The target is a lipoprotein from the Terrabacteria group: MAISVANSRYGKILVDGFGRTLYLFDIERDRVPLCNGVCAVAWPPLLAPGGVASAPELDQALVATAVRNDGSSQLTYNRHPLYYYAGDHSAGEIKCQAVIEFGGGWYVIDAQGNKISTP

The starting binder is a nanobody: QVQLVESGGGLAKPGGSLRLSCVATGTIYYIIAMGWYRQAPGKDRELVAEIIARTRINYADSVKGRFTISRDDAKNAVYLQMSDLKSEDTAVYYCNIHGIGYRSGKLPSEDYWGQGTRVTVSS

Predicted complex (target, then binder):
Amino acid sequence: MAISVANSRYGKILVDGFGRTLYLFDIERDRVPLCNGVCAVAWPPLLAPGGVASAPELDQALVATAVRNDGSSQLTYNRHPLYYYAGDHSAGEIKCQAVIEFGGGWYVIDAQGNKISTP
Amino acid sequence: QVQLVESGGGLAKPGGSLRLSCVATGTIYYIIAMGWYRQAPGKDRELVAEIIARTRINYADSVKGRFTISRDDAKNAVYLQMSDLKSEDTAVYYCNIHGIGYRSGKLPSEDYWGQGTRVTVSS
């Protein structure tokens, strides 16, 4: 299971197969991952080591991958590389919505692949 | 290796104040979150206050308006100013830093904990 949706205080948001919150990095505009090094330790990328499956509420045509600088494959949705936040310890935690770090903003994503801007 | 040392605990009367300090030694390249937890006898450890990614401060409802968390990056320190203390605040207080360290060529993301400092509030 790669990605699905869950209810949250922001509405339905993109999560991984275990219900962990996924974020986009708003300076990434065309499936080019820009969060590397220390950034990627704090916001770990969602890696796609094999086939990609998504929940029925998600548009499979929007699911793709991007190659990171280290050669690994990161899952994208609607051209947004997907990340966890390391401070979210369990499913349902959303500690980093609308945080500005590493030169850009971090936001949860709706089922249509759009940024949810609400703090 | 990173070590956290808490200080500033002790005995206070109801309505009194204490200032807890936590100083980190070692190298932390990035702080994901830092804060204070407490554990009263027979109870689970609970969050008191935290600073997330330098932009968001959260307090437990029971301490909001009475406690203030702050940081001093030059000293690698985090503080908890406790005011209007109540008997219910009696606990061992632990400093926590979730940070990115450096070990054997790697950048591990780890939770670091202090050994605790005891706060007792009694008349």
């Amino acid at each position: 299971m790669a990605i699905s949706v869950a209810n949250s205080r922001y509405g339905k948001i993109l999560v991984d197969g275990f219900g962990r919150t996924l974020y986009l990095f708003d300076i990434e505009r065309d499936r080019v991952p820009l969060c590397n090094g220390v950034c990627a330790v704090a916001w770990p990328p969602l890696l796609a080591p094999g086939g990609v499956a998504s929940a029925p509420e998600l548009d499979q045509a929007l699911v793709a991958t991007a190659v990171r600088n280290d050669g690994s494959s990161q899952l994208t949705y609607n051209r947004h590389p997907l990340y966890y936040y390391a401070g979210d310890h369990s499913a349902g935690e959303i500690k980093c919505q609308a945080v500005i770090e590493f030169g850009g903003g971090w936001y949860v994503i709706d089922a249509q692949g759009n940024k949810i801007s609400t703090p | 290796q990173v070590q956290l040392v808490e200080s500033g605990g002790g005995l206070a009367k109801p309505g009194g104040s204490l200032r807890l300090s936590c100083v980190a030694t070692g190298t932390i390249y990035y702080i994901i979150a830092m804060g204070w937890y407490r554990q009263a006898p027979g109870k689970d450890r609970e969050l008191v206050a935290e600073i997330i990614a330098r932009t968001r401060i959260n307090y437990a409802d029971s301490v909001k308006g009475r406690f203030t968390i702050s940081r001093d990056d030059a000293k690698n320190a985090v503080y908890l100013q406790m005011s209007d203390l109540k008997s219910e605040d009696t606990a061992v207080y632990y400093c926590n830093i979730h940070g990115i360290g450096y070990r054997s060529g790697k950048l591990p993301s780890e939770d670091y904990w202090g050994q605790g400092t005891r706060v007792t509030v009694s008349s």

The site spans a target helix bearing V38, V41 and A42, loops carrying Y85, A86 and K95, and a strand from V99 to E101. Residues belong to the binder unless marked as the target's, and numbering is sequential rather than by an antibody scheme. All structures and binding effects here come from prediction, not from experiment. Each round modifies the incumbent, the best design so far.

## Round 1: Y30S and I32F

Problem: In CDR1, Y30 lies against target V38, A42 and F102 and hydrogen-bonds to target E101, while I32 contacts target A42, Y85 and A86. What do Y30S and I32F do?

Solution: Predicted affinity is lower, and no reliable pose emerges. Either substitution could be responsible.

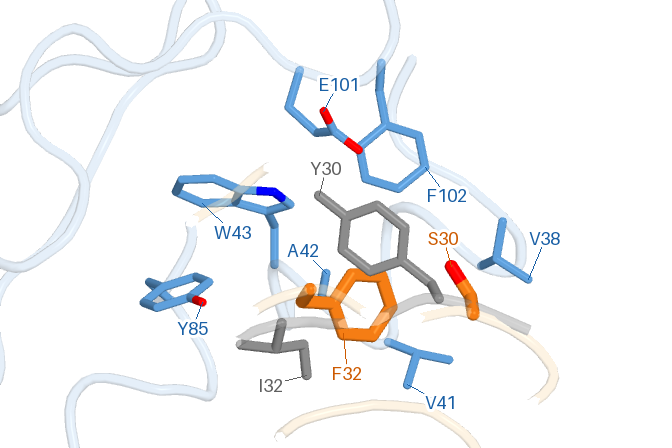
Y30S and I32F, with old side chains gray and new ones orange, near target A42, Y85 and E101 in blue. Throughout, dashed lines are the polar contacts of just the one model drawn; a bond that most other predictions lack is treated as absent in the text.

## Round 2: I32K

Problem: How does I32K alone fare beside target A42, Y85 and A86?

Solution: It is predicted to be harmful. The pose is uncertain, but a charge probably suits this nonpolar patch poorly.

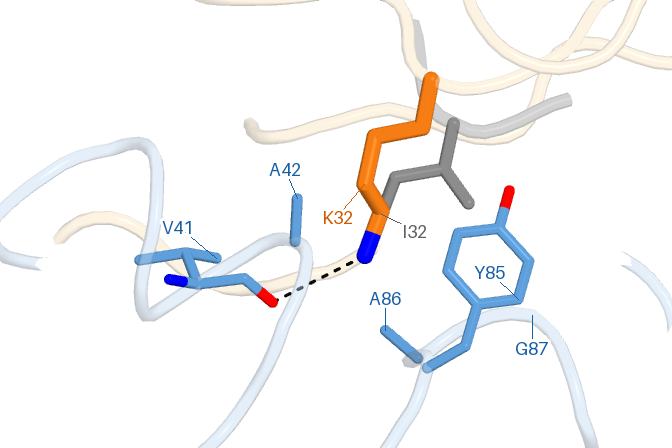
I32K near target A42, Y85 and A86.

## Round 3: I100S and S109D

Problem: In CDR3, I100 rests on target V41 and A42, and S109 grazes that valine. What follows from I100S and S109D?

Solution: The pair underperforms in silico and cannot be placed confidently. Lost hydrophobic contact with the helix is one possible cause.

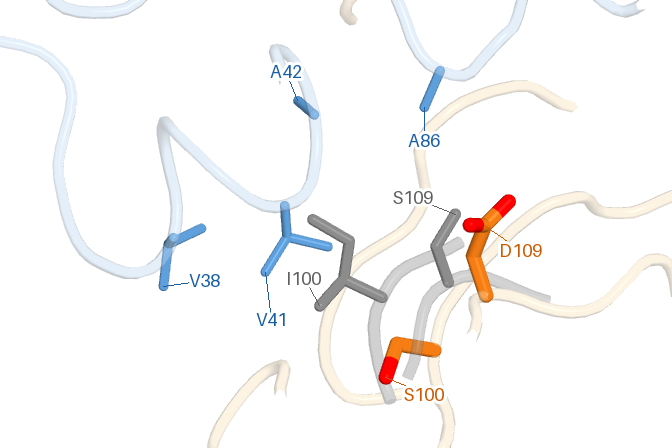
I100S and S109D near target V38, V41 and A42.

## Round 4: A53K and L107Y

Problem: A53 in CDR2 touches target E101, and L107 in CDR3 touches target V41. What about A53K with L107Y?

Solution: The variant is predicted to bind more weakly. Either larger side chain might crowd the interface, though there is no dependable pose to check.

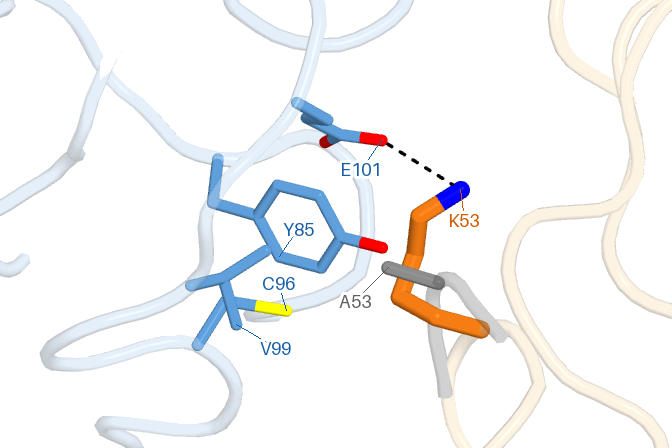
A53K near target V99 and E101.

## Round 5: Y30L and A53D

Problem: Y30 and A53 both contact target E101. How do Y30L and A53D compare?

Solution: Together they are predicted to be damaging, and the binding geometry is unresolved. Leucine cannot make tyrosine's side-chain hydrogen bond, and aspartate may repel the target glutamate.

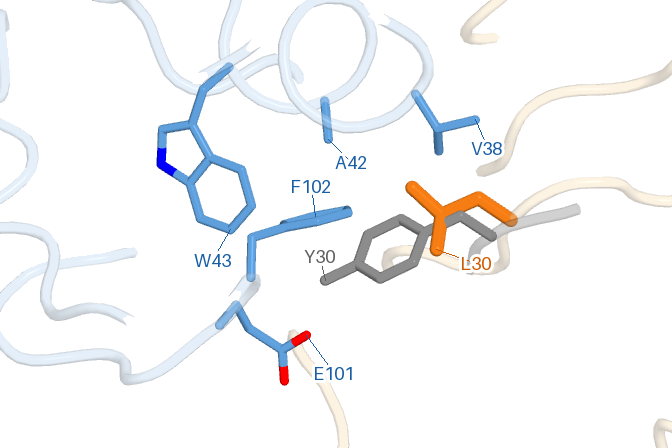
Y30L, laid onto the earlier design's pose, near target V38, E101 and F102.

## Round 6: P108V

Problem: P108 in CDR3 has no lasting contact with the target. Does P108V matter?

Solution: It is predicted to be helpful and joins the incumbent. Valine only brushes target V41, so contacts explain little. Removing proline may let the loop settle differently.

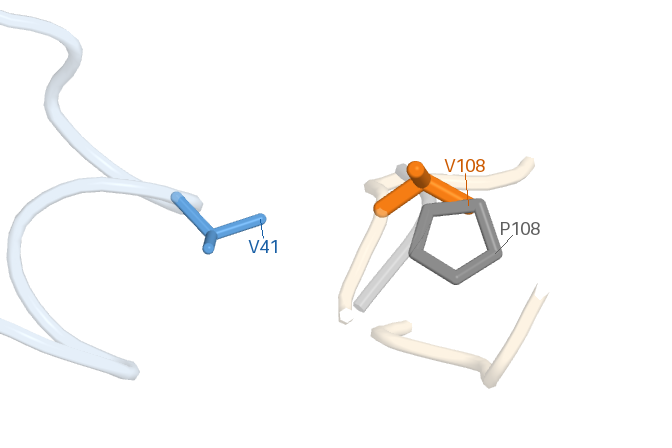
P108V near target V41.

## Round 7: A33I and R56K

Problem: A33 in CDR1 grazes target Y85. R56 in CDR2 touches target V99 and hydrogen-bonds to the target Q97 backbone, close to the positive target R9. What do A33I and R56K bring?

Solution: Predicted affinity is higher, and both are kept. I33 packs against target Y85 and K95, displacing I52's contacts, while K56 retains the backbone bond. Better packing or less repulsion could account for the gain.

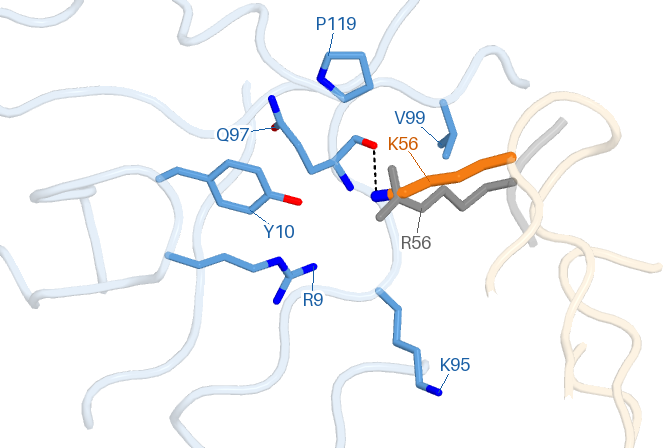
R56K near target R9, Q97 and V99.

## Round 8: Y29W

Problem: Y29 in CDR1 leans on target V38. What happens with Y29W?

Solution: Predicted affinity is much lower. W29 finds no stable contact, and neighboring Y30 also loses target V38, suggesting that the larger ring unsettles the loop.

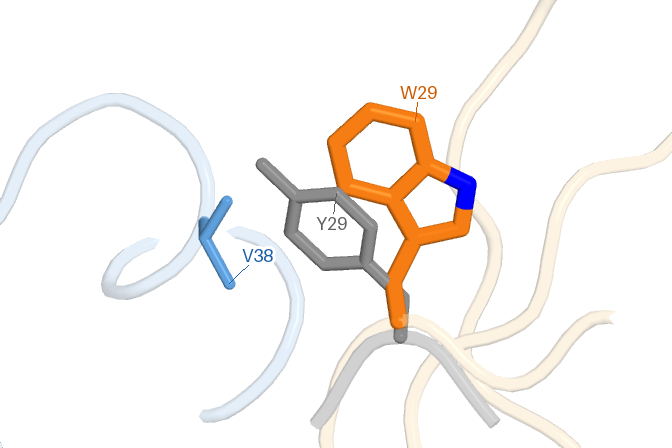
Y29W near target V38.

## Round 9: H98L and G101I

Problem: In CDR3, H98 hydrogen-bonds to target Y85 and contacts target A86 and G87, while G101 has no steady partner. How do H98L and G101I fare?

Solution: The pair outperforms the incumbent in silico and is carried forward. L98 keeps only target A86, and I101 still lacks a partner, but I32 regains a backbone hydrogen bond to target Y85. The benefit may therefore be indirect.

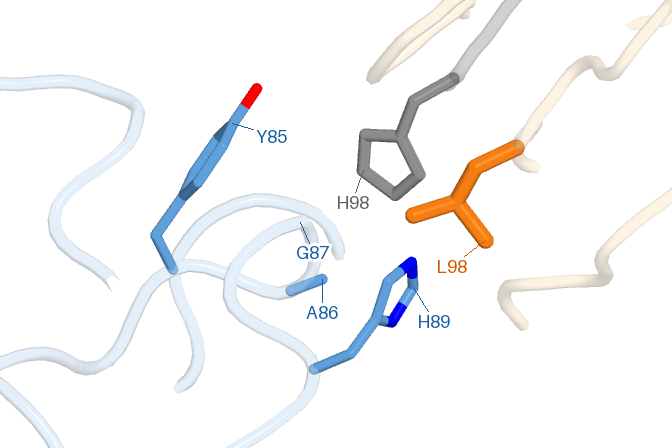
H98L near target Y85, A86 and G87.

## Round 10: I52T and R54A

Problem: In CDR2, I52 now contacts target Y85, K95 and C96, and R54 forms a salt bridge with target E101. What do I52T and R54A do?

Solution: The variant is predicted to bind more tightly and becomes the incumbent. T52 sits on target C96 and A54 on target V99. Smaller side chains may seat the loop well enough to outweigh the lost salt bridge.

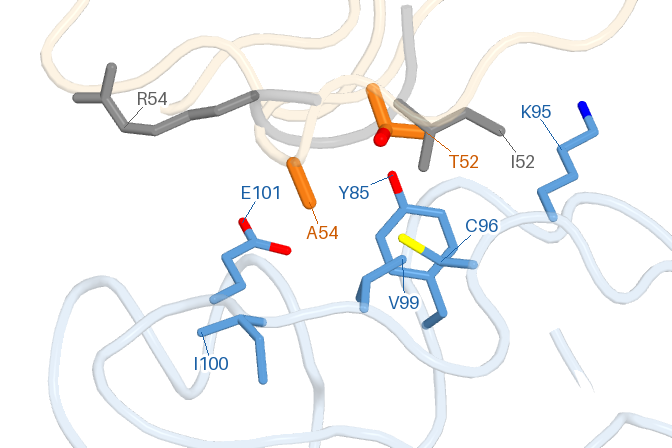
I52T and R54A near target C96, V99 and E101.

## Round 11: E50T and A54L

Problem: E50 in CDR2 forms a salt bridge with target K95, and A54 touches target V99. What comes of E50T and A54L?

Solution: They are predicted to be very damaging. T50 scarcely reaches target K95, and L54 shifts onto target I100 and E101. The broken charge pair is a likely cause, though leucine's bulk may contribute.

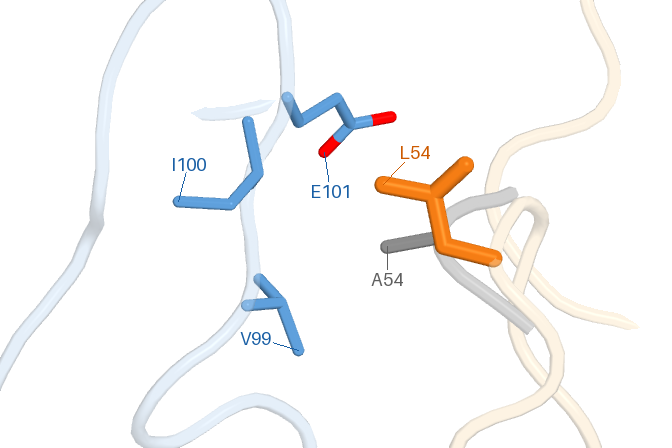
A54L near target V99, I100 and E101.

## Round 12: T52I

Problem: T52 rests on target C96. What does the reversal T52I do?

Solution: Predicted affinity is lower, even though isoleucine recovers contacts with target Y85 and K95. A54 loses target V99, which suggests that bulk at position 52 changes how CDR2 sits.

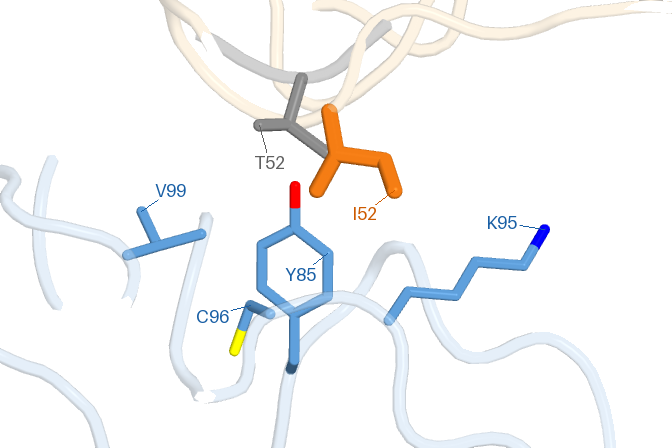
T52I near target Y85, K95 and C96.

## Round 13: Y30V and L98F

Problem: Y30 contacts target V38 and F102 and hydrogen-bonds to target E101, while L98 touches target A86. What about Y30V with L98F?

Solution: The variant is predicted to bind far more weakly. V30 keeps only target V38, F98 stays on target A86, and I32 loses its backbone bond. Losing tyrosine's reach plausibly hurts, but the two effects cannot be separated.

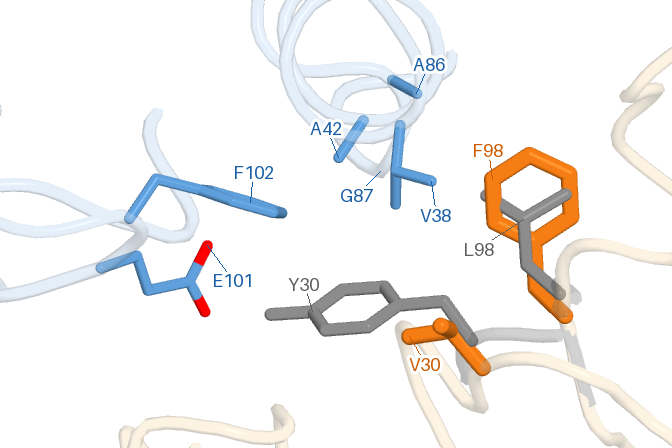
Y30V and L98F near target V38, A86, E101 and F102.

## Round 14: T52S

Problem: T52S removes a methyl group from the residue touching target C96. What is the effect?

Solution: It is predicted to be tolerated, with about the same affinity, so the incumbent stays. Serine only skims target Y85 and C96, implying that close packing here matters little.

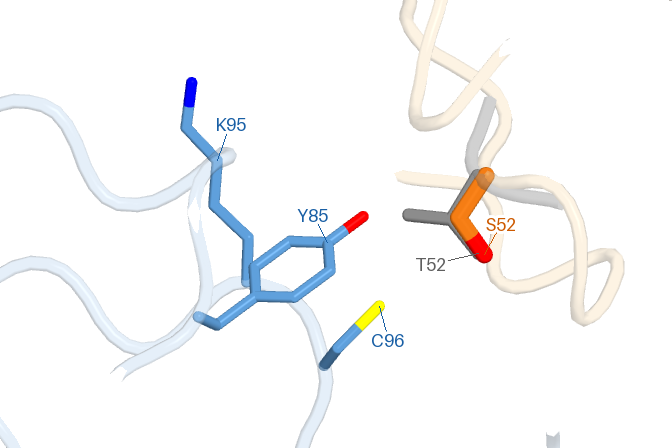
T52S near target Y85, K95 and C96.

## Round 15: K56S and S109Y

Problem: K56 hydrogen-bonds to the target Q97 backbone and touches target V99, while S109 grazes target V41. How do K56S and S109Y fare?

Solution: The pair underperforms in silico. Y109 gains packing against target V41 and A86, but S56 loses the backbone bond and binder I100 leaves target V38. Those losses may outweigh the added contact.

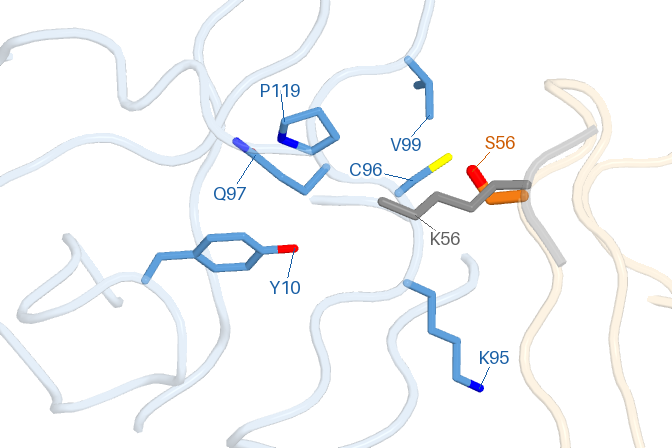
K56S near target K95, Q97 and V99.

## What the predictions favor

The best design comes from round 10 and carries A33I, I52T, R54A, R56K, H98L, G101I and P108V. It has a confidently modelled interface and far outperforms the start in silico.

Its sequence is: QVQLVESGGGLAKPGGSLRLSCVATGTIYYIIIMGWYRQAPGKDRELVAEITAATKINYADSVKGRFTISRDDAKNAVYLQMSDLKSEDTAVYYCNILGIIYRSGKLVSEDYWGQGTRVTVSS

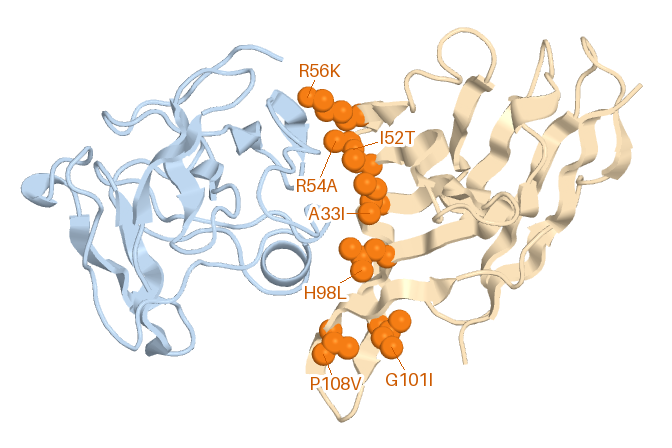
The final complex, with the target pale blue, the binder pale orange and side chains that differ from the start as orange spheres.

The predictions favor nonpolar side chains against the target's helix and its Y85–A86 stretch, supplied by binder I32, L98, I100 and L107. Polar links complete the interface: Y30 to target E101, the I32 backbone to target Y85, acidic E50 to target K95, and K56 to the target Q97 backbone. Much of this evidence comes from paired substitutions, so individual roles remain inferences.

Single substitutions support threonine or serine at binder position 52 and valine over proline at 108, while small alanine appears to suit 54. The predictions argue against lysine at 32, tryptophan at 29 and isoleucine at 52, and every pair that removes Y30 or E50 lowers predicted affinity.